# Designing a nanobody against a Death-on-curing protein

The target, a bacterial protein of the Death-on-curing family: MTLAPVFLTLEQVLEAHREQLSLFGGSDGVRDQGLLDAALAMPRAGFGGQFAHEDIPAMAAAYLFHIVKNHPFFDGNKRVGADVALIFLALNGLKSLLTNEELVSLTLGVAEGRTSKKDATETLRRKTRRLRRGRKRP

The starting nanobody: EVQLVESGGGLVQPGGSLRLSCAASGFSFIISIMSWVRQAPGKGLEWIGRIYLQGDADYNPSLKSLVTISRDNSKNTLYLQMNSLRAEDTATYYCARENFMTKLLVYWGQGTTVTVSS

The predicted pose of the binder on its target:
Amino acid sequence: MTLAPVFLTLEQVLEAHREQLSLFGGSDGVRDQGLLDAALAMPRAGFGGQFAHEDIPAMAAAYLFHIVKNHPFFDGNKRVGADVALIFLALNGLKSLLTNEELVSLTLGVAEGRTSKKDATETLRRKTRRLRRGRKRP
Amino acid sequence: EVQLVESGGGLVQPGGSLRLSCAASGFSFIISIMSWVRQAPGKGLEWIGRIYLQGDADYNPSLKSLVTISRDNSKNTLYLQMNSLRAEDTATYYCARENFMTKLLVYWGQGTTVTVSS
């Protein structure tokens, strides 16, 4: 039996957005609900019982890419895209190994059109590891 | 409204054990990284550790052998187990929600005080 991915709800994404605004400021609100809904549909997209994104890192990259590119919020789109991708990894038992600098660089590359969804996917595949419940680490 | 409420503090003998609780409301606890931090009287903040959504935890290396962080997502509750307590563990203990990306602590509780004394 294969475990199904756990996806974020709209409400959880909106919580992430409010948190980014509380930390960094900016104009509150959803600029385009349709573009938000479209971005959030992409990680789970599929046909015939198969996901279009073949593994958890690919789905995380889809969150990052489509939130950033669809620009559904007035402010905080890059930060929300990155934050939601990390949350999605953790919901599915993975942890990002990207440094803050690497995450910023990845996110800016997506925003500026220099980093494809495939490139983001490959980066996340290289830079994740499995979490274990209750494990102590330095 | 976000609320974090610590409890379980009090007076404890050296060598004793204590479990602190942090009740969370007003946000999605099950998707949150949670941290414990303490502040001894007259000292700065000292990070104890964090716990991820599914129970994996990172600890301050200097405290790793003394503490265990756990969570019960069905009760929206975070725990800190402390063992072999010493006078220097006297502090106010806070729980906080940690932002995934920045690691900044966003929402803080009011704290619960632990006093370790003979």

The site combines a helical face with the target's basic C-terminal stretch. On the helices, nonpolar L23, F24, L86, I87, A90 and L91 lie among acidic E15, E19 and D83. Target K95 and R129 sit in strands, and the tail carries L131 and several arginines. Both chains are numbered sequentially, without an antibody numbering scheme.

All structures and changes in binding described here are predictions, not measurements. Each design applies one or two swaps to the template, the best nanobody so far, and is compared with it.

## CDR2, between helix and tail

What does L53W do in the binder's CDR2? It is predicted to impair binding greatly, so the starting template stays. Leucine rests against target A90 and L91, whereas with tryptophan the nanobody cannot be placed reliably. The double ring may be too bulky for this spot, though there are no trustworthy new contacts to confirm that.

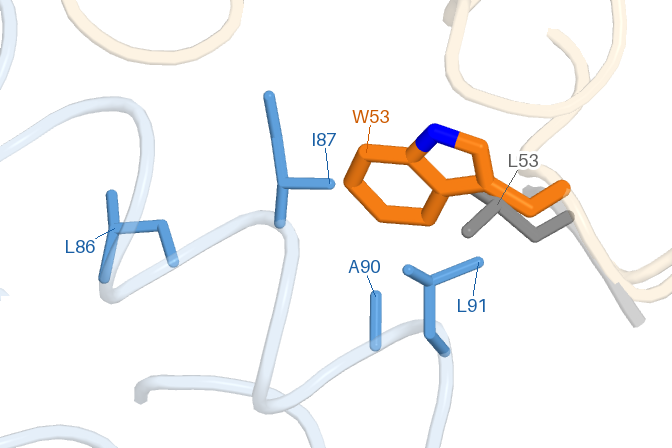
L53W beside target L86, I87, A90 and L91, with the old side chain gray, the new one orange and target residues blue. Throughout, dashed lines are the polar contacts of just the one model drawn; the text follows the consensus of the predictions, so the two can differ.

How does the CDR2 pair Y52D/D56E fare? Predicted binding is about the same, and the template is unchanged. Binder Y52 lies against target K95 and hydrogen-bonds to it, while D56 touches target L131 and R132 and forms a salt bridge with R135. Neither replacement holds a lasting contact, so the contacts leave the even result unexplained.

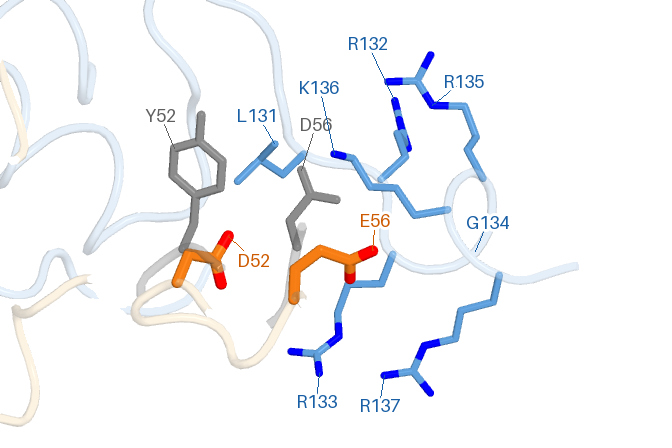
Y52D/D56E beside the target tail from L131 to R137.

What happens with D56E alone? This design ranks far higher and becomes the template. Glutamate still touches target L131 and R132, but pairs with R129 instead of R135 and hydrogen-bonds to the R132 backbone. Binder Y52 also gains target L131, and binder Q54 forms a backbone-to-backbone hydrogen bond with target G134. One extra methylene probably lets the acid reach better partners. By comparison, Y52D appears to cancel this benefit in the previous design.

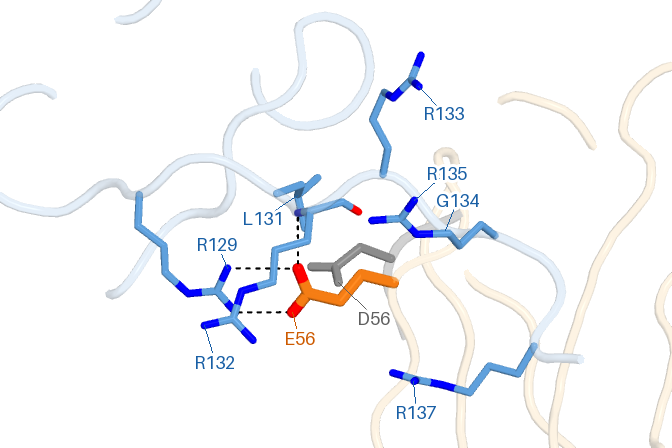
D56E with target R129, L131, R132, G134 and R135.

## CDR1 and CDR3 on the helices

Where does S28D, in CDR1, rank? It ranks lower and is dropped. Serine hydrogen-bonds to target E15 through both side chain and backbone; aspartate bonds to target Q12 instead. A negative charge is plausibly unwelcome so near a glutamate.

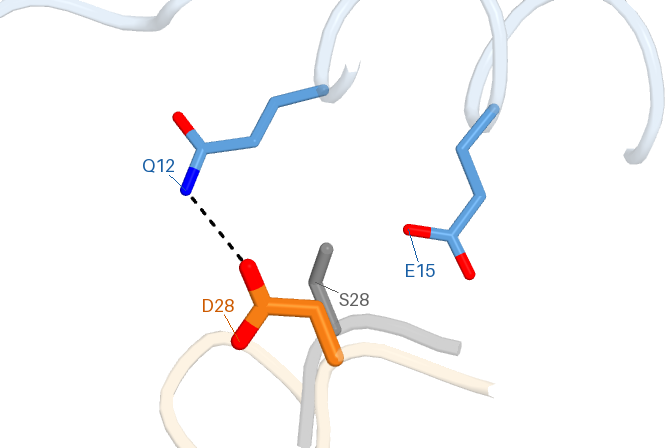
S28D with target Q12 and E15.

What is the effect of F100Y in CDR3? It is predicted to improve binding and joins D56E in the template. Both rings lie against target L86, I87 and A90, so the contacts do not account for the gain. Tyrosine's hydroxyl may suit the polar edge of this hydrophobic patch, but no new hydrogen bond appears.

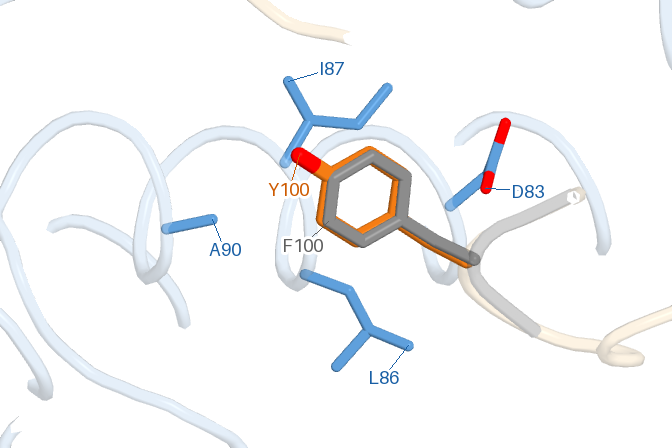
F100Y with target D83, L86, I87 and A90.

How does L53E/M101T, spanning CDR2 and CDR3, compare? It is far inferior by the score, and neither swap is kept. Glutamate touches target A90, as leucine does in the template. Threonine retains methionine's contacts with target A82 and L103, trading R79 for D83 and L86, and binder Q54 gains a hydrogen bond to the target L91 backbone. Placing a charge against nonpolar A90 could be costly, but this pair cannot assign the blame.

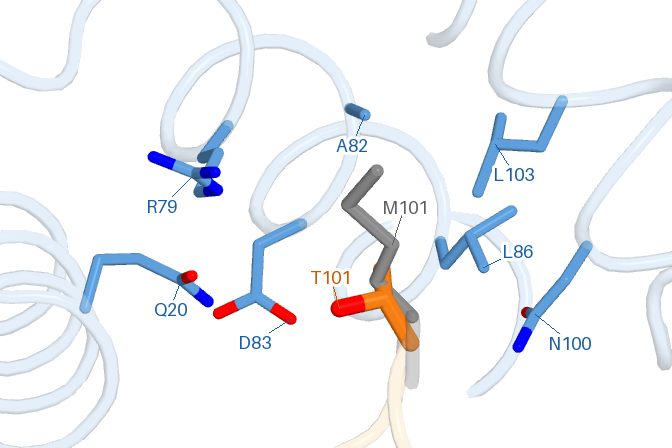
M101T with target R79, A82, D83, L86 and L103.

What follows from Y100R in CDR3? Predicted binding is much weaker, so tyrosine stays. Arginine forms salt bridges with target E19 and D83 and still touches I87, but leaves L86 and A90. Its neighbors shift too: among other changes, binder N99 loses target L23 and binder T102 loses target F24. The new charge pairs apparently cannot repay the lost nonpolar contact.

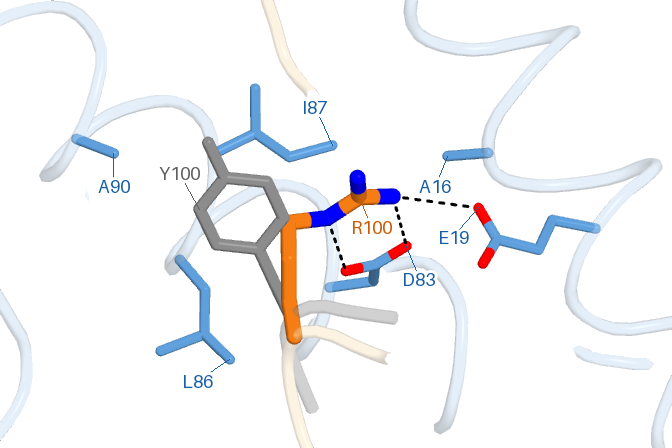
Y100R with target E19, D83, L86, I87 and A90.

And Y100V at the same position? The design ranks far lower and is discarded. Valine reaches target L86 and I87 but not A90. Binder Q54 and N99 gain hydrogen bonds, while binder E56 loses its backbone-to-backbone bond with target R132. Taken together, the four residues tried here suggest that the patch favors a broad aromatic ring.

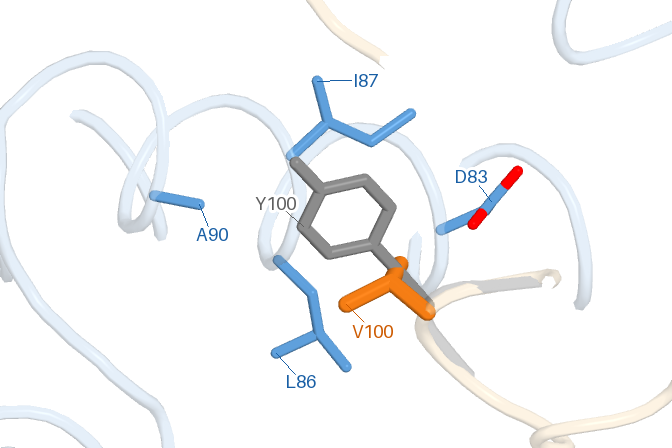
Y100V with target D83, L86, I87 and A90.

## CDR2 along the strands and tail

What does the charge reversal E56R do in CDR2? It is predicted to impair binding severely, and glutamate remains. The template's E56 pairs with target R129 and holds L131 and R132, while the arginine design yields no dependable placement. Repulsion from this arginine-rich stretch is a likely cause.

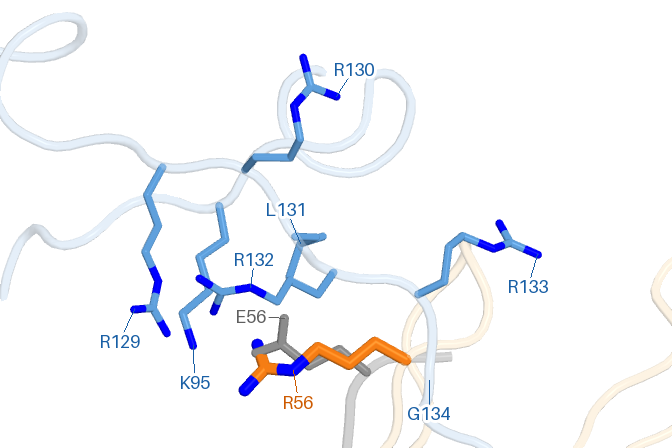
E56R with target K95 and R129 through G134.

How does E56D/Y107F, in CDR2 and CDR3, turn out? It ranks far below the template, which stands. The shorter acid keeps only target L131, losing R129 and R132, and the tail contacts of binder Y52 and Q54 disappear. Binder Y107 only grazes target E19 and S22, and phenylalanine makes no persistent contact. Undoing D56E probably hurts, but this design cannot separate the two swaps.

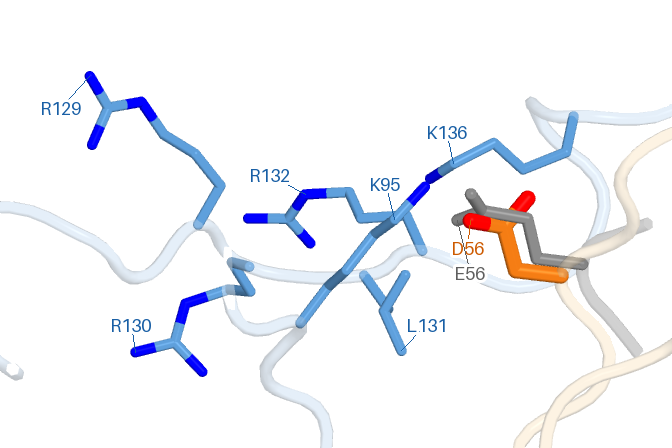
E56D with target K95, R129, L131 and R132.

What comes of Y52H in CDR2? Predicted binding is weaker, and the swap is set aside. Tyrosine spans target K95 and L131, whereas histidine touches only L131. The smaller ring seems unable to bridge strand and tail, which fits the apparent cost of the still smaller aspartate here.

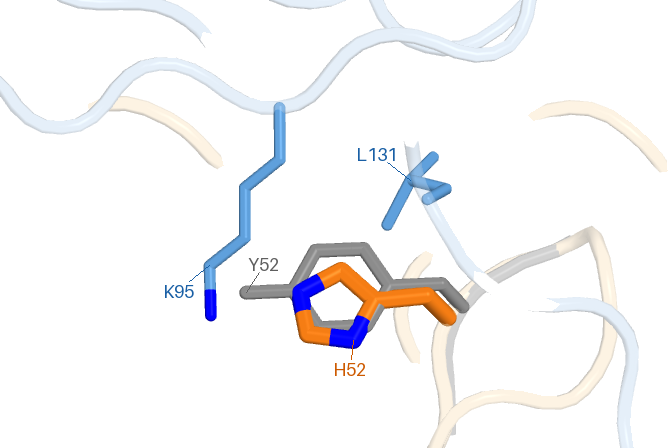
Y52H with target K95 and L131.

## The binder's loops around the helical face

How does N99D in CDR3 compare with the template? It is inferior by the score and is not adopted. Like asparagine, aspartate touches target L23, and it adds a hydrogen bond to target Q20. However, it brings a negative charge close to target E19 and D83, and that repulsion probably outweighs the new bond.

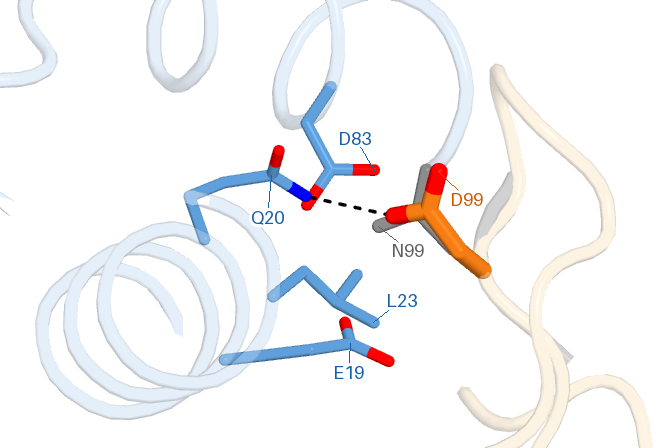
N99D with target E19, Q20, L23 and D83.

What does Y107F do by itself? It makes predicted binding much weaker, so the template keeps tyrosine. Removing the hydroxyl ends a faint contact with target E19 and S22, while binder M101 picks up target D83. These small changes do not explain so large a loss. The result does show that E56D need not be the only liability in the earlier pair.

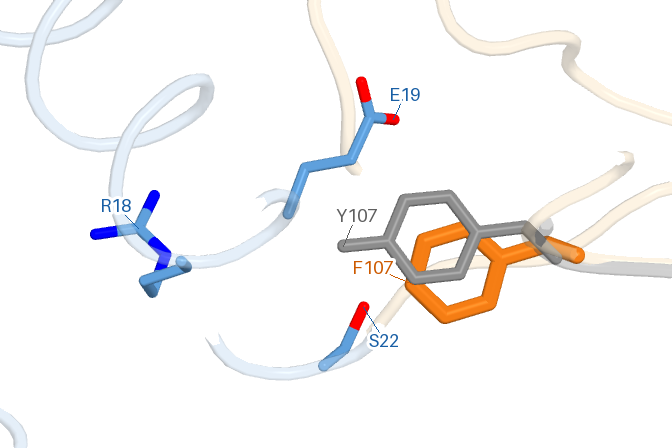
Y107F with target R18, E19 and S22.

Where does Y52W/M101T, in CDR2 and CDR3, place? It ranks higher, and both swaps enter the template. Tryptophan keeps tyrosine's contacts with target K95 and L131 and extends to A90. Threonine again exchanges target R79 for D83 and L86 while holding A82 and L103. Binder E56 loses a backbone-to-backbone bond with target R132, which the wider packing may offset.

Neither swap is tested alone, so neither can claim the gain. Still, threonine's compatibility with this design points to L53E as the likelier problem in L53E/M101T.

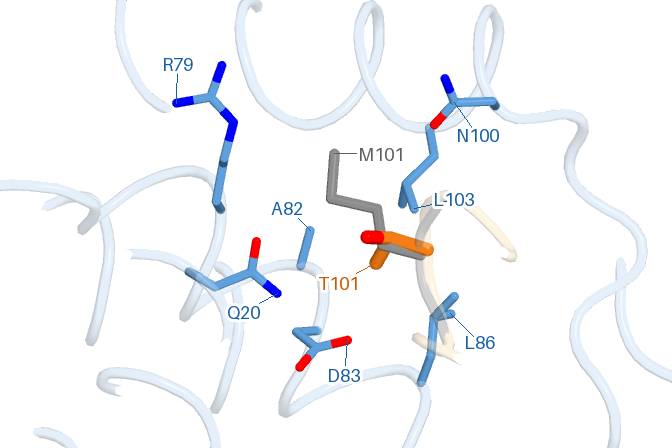
M101T among target R79, A82, D83, L86 and L103.

What is the result of F27R in CDR1? The swap is predicted to impair binding and is left out. Phenylalanine only brushes target E15, and arginine finds no stable partner on the target. The losses fall on neighbors: binder S28 gives up hydrogen bonds to target Q12 and E15, and binder L53 loses target L91. Phenylalanine may therefore help by holding CDR1 in shape.

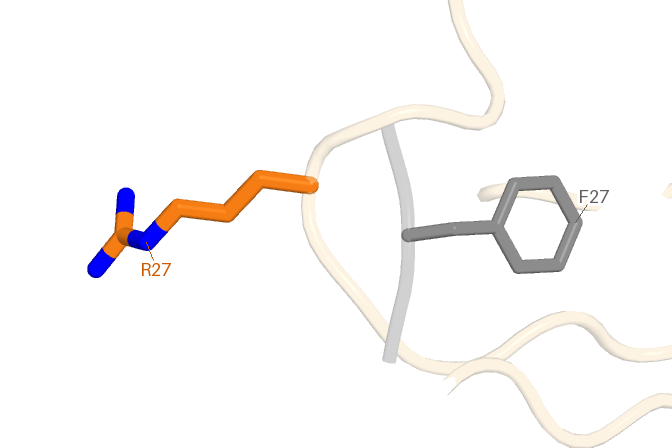
F27R, with the old binder overlaid on the new pose and no target residue near enough to draw.

## What the target favors

The best design carries Y52W/D56E/F100Y/M101T and ranks far above the start, with a confidently predicted interface: EVQLVESGGGLVQPGGSLRLSCAASGFSFIISIMSWVRQAPGKGLEWIGRIWLQGEADYNPSLKSLVTISRDNSKNTLYLQMNSLRAEDTATYYCARENYTTKLLVYWGQGTTVTVSS

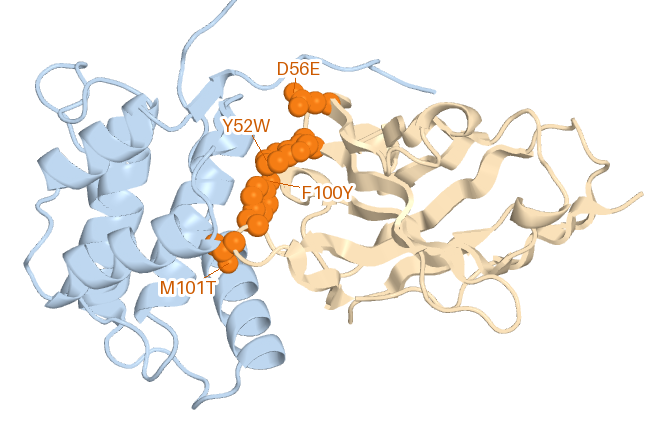
The whole final complex, with the target pale blue, the binder pale orange and side chains that differ from the start as orange spheres.

On the helices, the predictions favor an aromatic residue at binder position 100, with tyrosine the best tried, covering target L86, I87 and A90. Binder I31 and L53 extend this nonpolar contact, while binder T102, L104 and V106 cover target L23 and F24. Near the target's acids, neutral polar S28 and N99 are preferred to aspartate, and binder R97 pairs with target E15 and E19.

Toward the strands and tail, the predictions favor glutamate at binder position 56, long enough to reach target R129, and a large aromatic ring at 52 spanning target K95 and L131. Tryptophan there is supported only together with threonine at 101. Binder D58 adds a salt bridge to target K95.

The predictions argue against arginine at binder position 56, arginine or valine at 100, and great bulk or probably charge at 53. They also favor keeping binder F27 and Y107, although both hardly touch the target.